# Mutating a minibinder against an Acidimicrobiales histone deacetylase

The target is a histone deacetylase from Acidimicrobiales.

Target sequence: MTSQPQRVWYVAYGSNVNEQRFLRYLLGDSDHVGARDATPPRRSKWTTAPLQLRFAGESQRWGGGVCFVDPDPLATAYVRAWDITAQQFEDVFAQENRRAIGEPFHWPTVMHSATTIGTSWYAQILPVQLPSIADDQPALTFTWTTRFPLNAPAPAYRDTITSGLADHPDLSPVHIADYLNASIEAEHP

Starting binder: KLTEEELEELYEILEEGDKDKIMEFLEEKGFKLSKEEREFFLSYYDKNPPAAVIQYVKIIEKGPDHQ

Modelled complex:
């Protein structure tokens, strides 16, 4: 469609900061349908976004709370922006939300405002401001619309995120632990 | 979570081709699919062999990686 961007920054904040996990959504495997286009991301960038990280719900896969974000100009989330096609973003969204591969977005809407599609885990597509990334490529994530009770992550899920953040050139293990603990402790002072 | 015996039972049901029986089986085993999710599943069933559908059921059961 002429209104569809060619490429987007997919802003990951949970398990998808981990390259090995995220690539499964493109390549597919026994646990992942995969995308229509399995081409690897063109690149990725580590940055921050004005988002509050939260742990909530009860995952069948992981056994504990899982990541969501809320827009918050006073908060900071460490995110990994993946440079992928708009079609690949649709297919990652579909897999996070139990939807059919190949259902297109209305891109003029989703590029410019928070948009809810369906009723699953991550139904809200959310435009994200990435001030440190200076290009015209849209930056998007997806997060909750239905609010789950706050809940701490299981060790395997937390470890997956920690392992992904360990690739960040400027974060130490102590910084990563403090970051994740702050989100968990804020939920449960 | 479906046991190996339940997966074998599901395979047999998939071969019979009775969509109502398929959906009843999944519902009985605790799969709570919305109307849209049910329509997608049945569309996948129509286009794929039983072994691929079994794998898709395992994907649904396991759930997403969560962002």
């Amino acid at each position: 469609m002429t209104s569809q961007p060619q490429r987007v920054w997919y802003v990951a904040y949970g398990s998808n900061v981990n390259e090995q996990r995220f690539l499964r959504y493109l390549l597919g495997d026994s646990d992942h349908v995969g995308a229509r286009d399995a081409t690897p991301p063109r690149r990725s960038k580590w940055t921050t976004a004005p988002l509050q990280l939260r742990f909530a719900g009860e995952s069948q896969r992981w056994g504990g709370g899982v990541c969501f974000v809320d827009p918050d100009p006073l908060a900071t989330a460490y995110v990994r922006a993946w440079d992928i096609t708009a079609q690949q973003f649709e297919d990652v969204f579909a897999q996070e939300n139990r939807r059919a591969i190949g259902e297109p977005f209305h891109w003029p809407t989703v590029m410019h405002s928070a948009t809810t599609i369906g009723t699953s885990w991550y139904a809200q597509i959310l435009p994200v401001q990435l001030p440190s990334i200076a290009d015209d490529q849209p930056a998007l994530t997806f997060t909750w619309t239905t609010r789950f009770p706050l809940n701490a992550p299981a060790p395997a899920y937390r470890d997956t995120i920690t392992s992904g953040l360990a690739d960040h050139p400027d974060l130490s293990p102590v910084h990563i632990a403090d970051y994740l603990n702050a989100s968990i402790e804020a939920e449960h002072p | 979570k479906l046991t190996e015996e339940e997966l074998e039972e599901l395979y047999e049901i998939l071969e019979e081709g009775d969509k109502d029986k398929i959906m009843e089986f999944l519902e009985e085993k605790g799969f709570k699919l919305s109307k849209e999710e049910r329509e997608f599943f049945l569309s996948y069933y129509d286009k794929n062999p039983p072994a691929a559908v079994i794998q898709y059921v395992k994907i649904i059961e396991k759930g997403p990686d969560h962002q």

All structures and effects on binding here are computed estimates, untested by experiment.

## 1. How do Lys32 to Arg, Leu33 to Ala and Pro64 to Ile affect the bound state?

They are predicted to destabilise it, so the starting design remains the incumbent. Binder loop residues Lys32 and Leu33 only graze target Arg98, while Pro64, in the C-terminal tail, rests against target Glu96 and Trp121. Losing proline's rigidity may loosen the tail, but the variant cannot be placed reliably and no mutation is isolated.

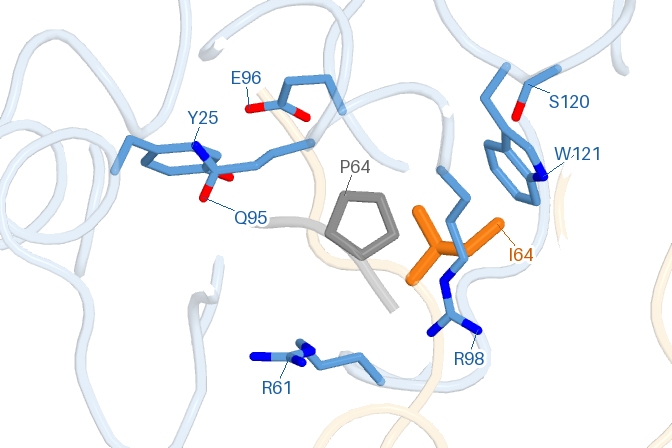
Pro64 to Ile near target Arg61, Glu96 and Trp121, with the old side chain gray, the new one orange and target residues blue. These views use one predicted model apiece and draw its polar contacts as dashes; some don't hold up in repeat predictions, and the text doesn't count them.

## 2. Would Pro49 to Asp, Ala52 to Asn and Glu61 to Ser disrupt binding?

Yes, predicted binding suffers, and the pose becomes uncertain. Binder Pro49, in a loop, and Ala52, in helix 4, have no lasting target contacts, and Glu61 merely brushes target Gln60. The contacts do not explain this loss.

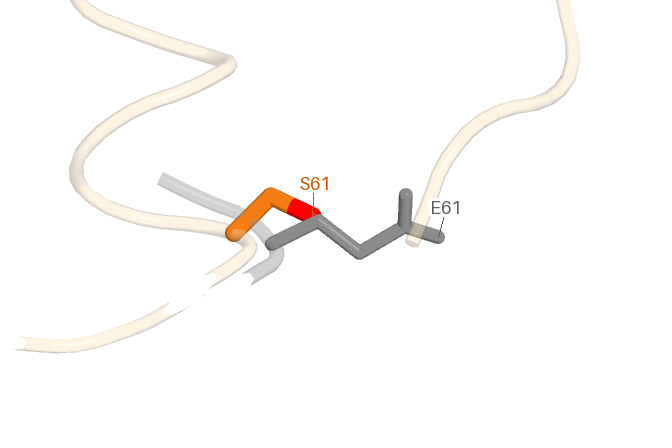
Glu61 to Ser, with no target residue close enough to draw.

## 3. Do Phe40 to Glu, Gln55 to Lys and Lys62 to Pro strengthen, weaken or preserve binding?

They weaken it, by this estimate, leaving no dependable pose. In the incumbent, Phe40 in helix 3 lies against target Arg99 and Ala100. In helix 4, Gln55 hydrogen-bonds to the target's Ser30 backbone, and Lys62 forms a salt bridge with target Asp31. Losing the ring or straining the helix with proline could each contribute.

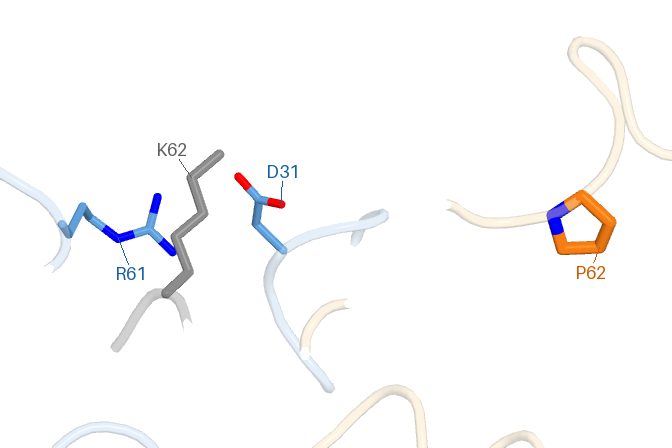
Lys62 to Pro, laid onto the earlier pose, beside target Asp31 and Arg61.

## 4. What do Lys32 to Ala, Glu36 to Gln and Tyr56 to Ala do to the bound state?

The model finds it less stable, with no convincing arrangement. Glutamine lacks the charge behind the salt bridge from Glu36, in helix 3, to target Arg99. Alanine offers little in place of Tyr56, in helix 4, against target Val33. Either loss may matter.

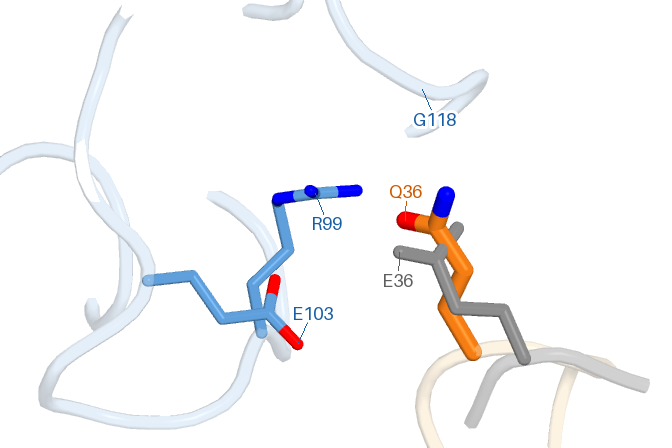
Glu36 to Gln, laid onto the earlier pose, near target Arg99, Glu103 and Gly118.

## 5. Would Gln67 to Asn disrupt binding?

Yes, binding is predicted to weaken. The binder's terminal glutamine hydrogen-bonds to target Tyr10 and Thr141 and nestles against Tyr13, Tyr122 and Phe142. Asparagine is one carbon shorter and may not reach the same partners, though the pose is too uncertain to tell.

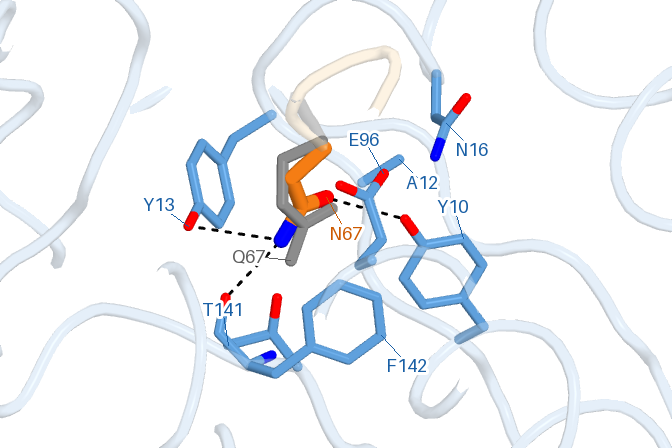
Gln67 to Asn among target Tyr10, Tyr13, Thr141 and Phe142.

## 6. Does Tyr56 to Phe strengthen, weaken or preserve binding?

It weakens binding in this estimate, and the pose is unresolved. Binder Tyr56 leans on target Val33 with no hydrogen bond evident, so the contacts do not explain why removing its hydroxyl hurts here.

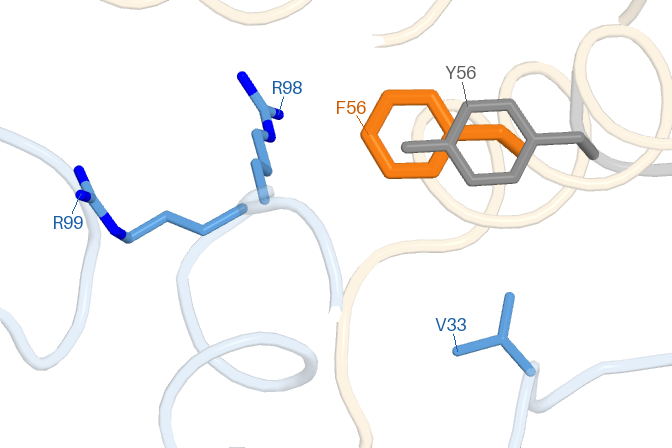
Tyr56 to Phe near target Val33, Arg98 and Arg99.

## 7. How do Glu36 to Lys, Ile54 to Ser and Lys62 to Ile affect the bound state?

They destabilise the modelled complex, which has no reliable pose. Binder Ile54, in helix 4, makes no consistent target contact. The other mutations remove the charges that pair with target Arg99 and Asp31, and Lys36 might also repel that arginine.

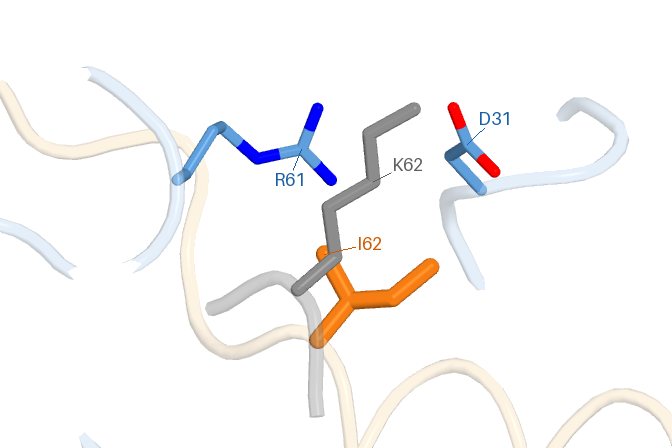
Lys62 to Ile beside target Asp31 and Arg61.

## 8. Would Leu33 to Val disrupt binding?

Yes, weaker binding is expected, with the placement in doubt. Binder Leu33 hardly meets target Arg98, so its contacts say little about why a shorter, branched side chain does worse.

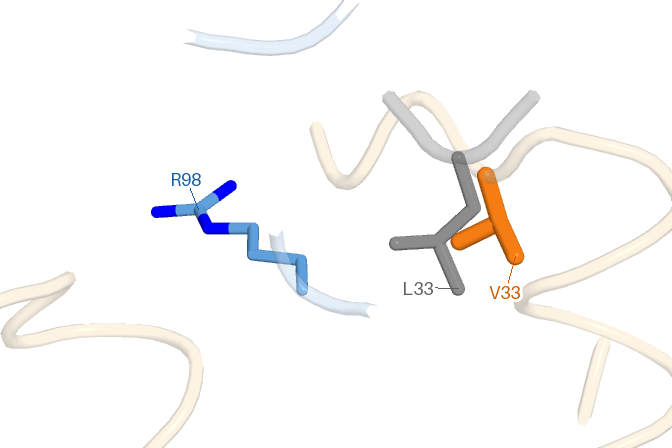
Leu33 to Val near target Arg98.

## 9. Does Leu33 to Ala strengthen, weaken or preserve binding?

It weakens predicted binding, again without a trustworthy pose. Since both smaller replacements lose, leucine's bulk may support the binder's own structure.

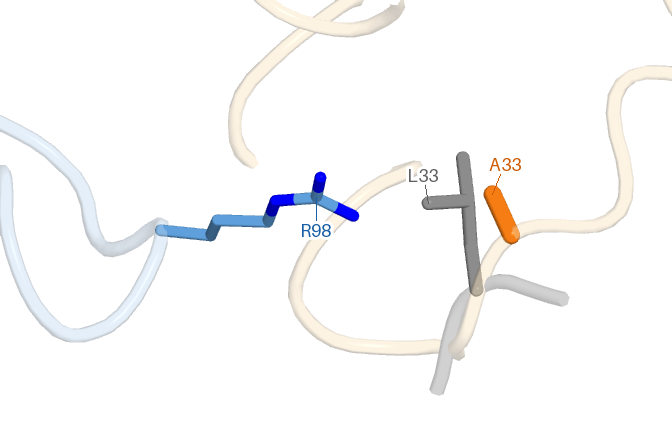
Leu33 to Ala near target Arg98.

## 10. What do Glu36 to Asp, Glu37 to Lys and Glu61 to Arg do to the bound state?

They sharply destabilise it in the prediction, and no clear pose emerges. Binder Glu36 and Glu37 face target Arg99 and Arg98. Shortening one acid and making the other positive probably suits this basic patch poorly, though the reversal at position 61 may contribute.

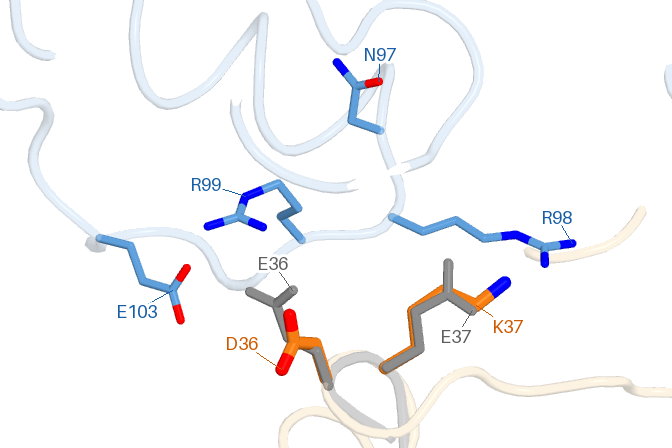
Glu37 to Lys and Glu36 to Asp, laid onto the earlier pose, near target Arg98 and Arg99.

## 11. Would Phe40 to Tyr, Ile59 to Asn and Lys62 to Leu disrupt binding?

No, they greatly enhance predicted binding, and all three enter the new incumbent. Tyr40 keeps its predecessor's packing and adds a hydrogen bond to the target's Ala100 backbone. In helix 4, Ile59 only packs against target residues 31 to 33, whereas Asn59 hydrogen-bonds to the target backbone at Ala94 and Arg99. Leu62 gives up the salt bridge but lies against target Asp31 and His32, and no longer puts a positive charge beside target Arg61.

Elsewhere, binder Tyr56 shifts from target Val33 to Arg99, and binder Tyr44 meets target Ala100 and Glu103. The new hydrogen bonds plausibly secure the helices, but no single mutation can take the credit.

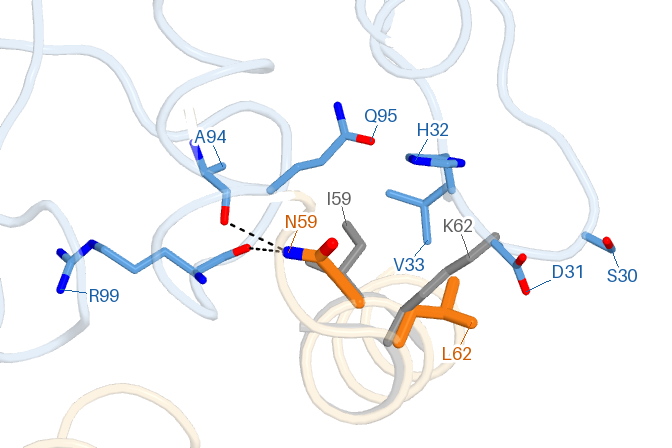
Lys62 to Leu and Ile59 to Asn, with the old binder laid onto the new pose, near target Asp31, His32, Ala94 and Arg99.

## 12. Do Leu62 to Lys, Gly63 to Gln and Pro64 to His strengthen, weaken or preserve binding?

They weaken it greatly, by this estimate. All three binder positions lose their backbone hydrogen bonds to target Arg61, and His64 leaves proline's place against target Glu96 and Trp121 for Tyr25, His32 and Gln95. New bonds to the target backbone at residues 29 to 31 apparently cannot compensate. Glycine and proline may shape the turn into the tail.

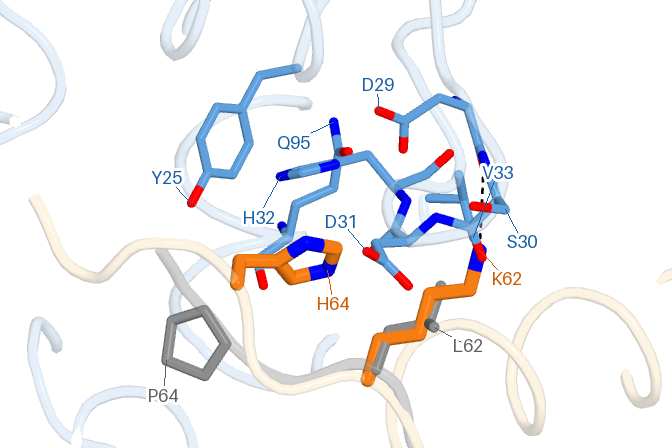
Pro64 to His and Leu62 to Lys near target Tyr25, Asp29, Asp31 and His32.

## 13. How does Asp65 to Phe affect the bound state?

It is predicted to be far less stable, with no settled pose. In the tail, Asp65 forms salt bridges with target Arg21 and Arg61 and hydrogen-bonds to His32. A large nonpolar ring can do neither and probably crowds this polar site.

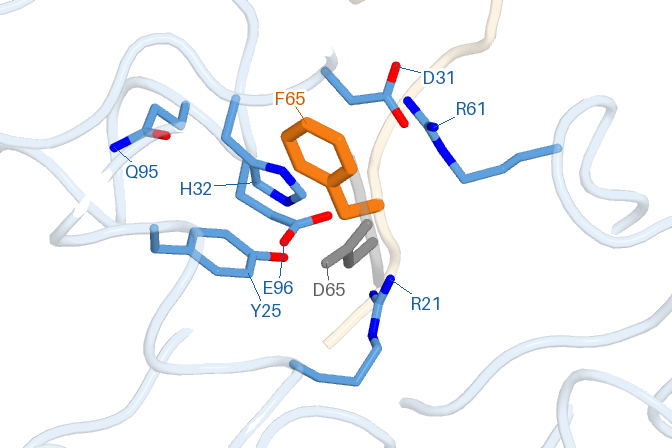
Asp65 to Phe among target Arg21, Tyr25, His32 and Arg61.

## 14. Would Glu37 to Asp disrupt binding?

Yes, severely, according to the model. In this incumbent, Glu37 forms a salt bridge with target Arg98, whereas Asp37 only grazes target Thr119. The charge is unchanged, so reach seems to matter.

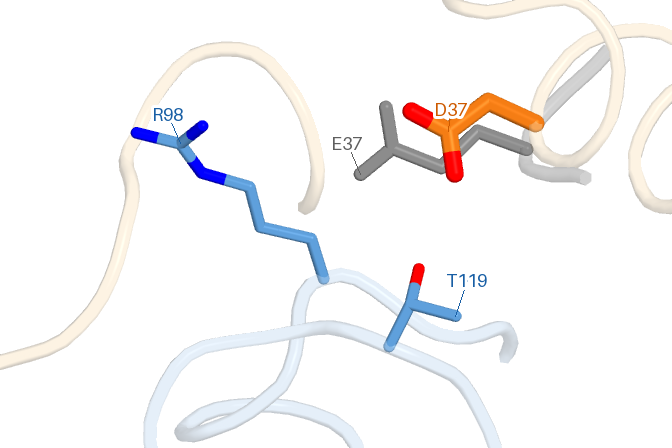
Glu37 to Asp near target Arg98 and Thr119.

## 15. Do Tyr56 to Leu, Asn59 to Met and Gly63 to Pro strengthen, weaken or preserve binding?

They weaken it considerably in this estimate, and the pose is doubtful. Leucine removes the ring lying against target Arg99 and Ala100, methionine cannot reproduce asparagine's hydrogen bonds, and proline restricts the turn. Any of these could be responsible.

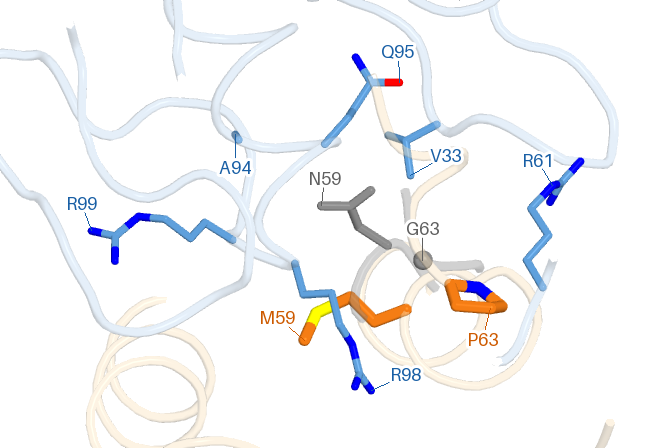
Asn59 to Met and Gly63 to Pro near target Arg61, Ala94 and Arg99.

## 16. What does Glu36 to Lys do to the bound state?

It strongly destabilises the modelled complex. Glu36 has a salt bridge to target Arg99 and a hydrogen bond to Thr119, while Lys36 keeps only a glancing contact with that threonine. The binder's tail also loses several backbone hydrogen bonds. Like the earlier mutations here, this suggests a preference for a long acidic side chain.

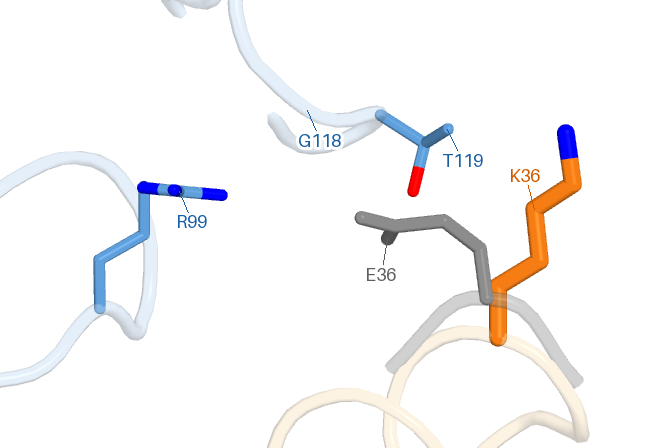
Glu36 to Lys near target Arg99, Gly118 and Thr119.

## 17. Would Tyr56 to Phe disrupt binding in the current incumbent?

No, it enhances predicted binding and is carried forward. Phe56 keeps the packing against target Arg99 and Ala100, and binder Ile60 gains contact with target Arg98. The same mutation loses in trial 6, where the ring faces target Val33, so its value seems to depend on its surroundings.

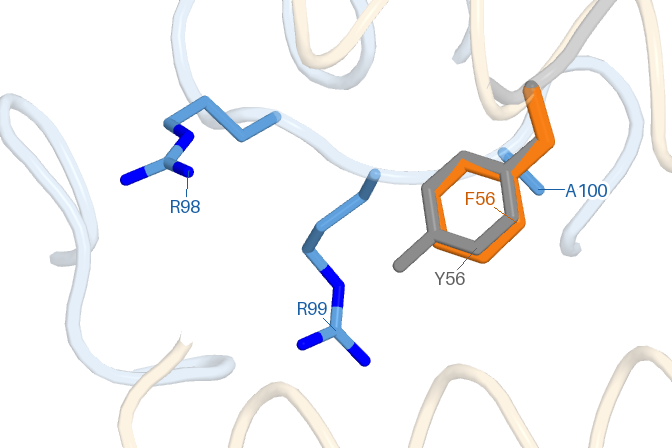
Tyr56 to Phe beside target Arg98, Arg99 and Ala100.

## 18. Do Ser43 to Asp, Gln55 to Arg and Asp65 to Asn strengthen, weaken or preserve binding?

They strengthen it, by this estimate, and all three are kept. Binder position 43, in helix 3, makes no lasting target contact either way. Where Gln55 simply rests on target Val33, the longer Arg55 hydrogen-bonds to the target backbone at Val33 and Gly34 and touches Ile101.

Asn65 loses aspartate's salt bridges but hydrogen-bonds to target His32, Arg61 and the Asp31 backbone. Small size and polarity may therefore matter more here than charge, although the gain cannot be assigned to one mutation.

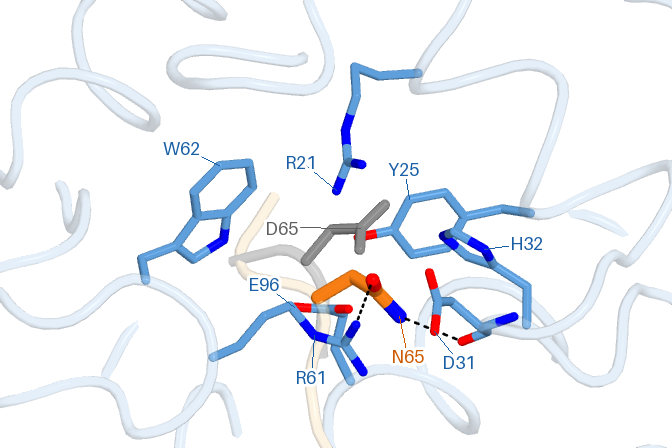
Asp65 to Asn among target Arg21, Asp31, His32 and Arg61.

## What this target wants from a binder

The best design comes from trial 18, with a confidently modelled interface and much better predicted binding than the start.

Final binder: KLTEEELEELYEILEEGDKDKIMEFLEEKGFKLSKEEREYFLDYYDKNPPAAVIRFVKNIELGPNHQ

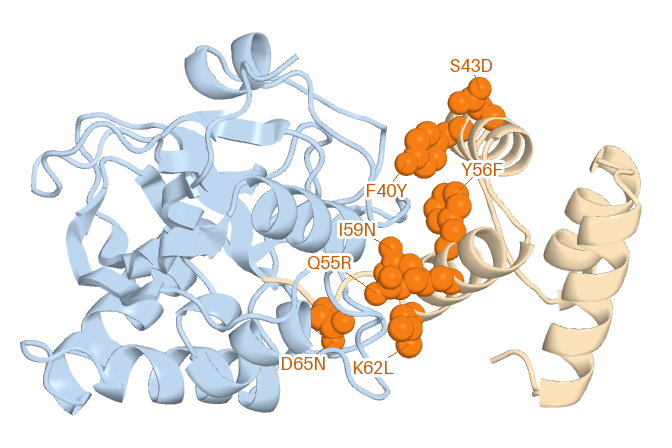
The final complex, with the target pale blue, the binder pale orange and side chains that differ from the start as orange spheres.

The predictions favor long acids at binder positions 36 and 37, paired with target Arg99 and Arg98, and aromatic rings at 40, 44 and 56 around target Arg99 and Ala100. Tyr40, Arg55 and Asn59 hydrogen-bond to the target's backbone, and Leu62 packs against target Asp31 and His32, though each is tested only alongside other mutations.

In the tail, the models favor keeping Gly63 and Pro64, a small polar residue at 65 and a full-length glutamine at 67. Binder His66, never mutated, sits among target Trp62, Trp121, Tyr122 and Tyr157. The predictions argue against positive or shortened side chains facing target Arg98 and Arg99, a bulky nonpolar ring at binder position 65, and trimming binder Leu33.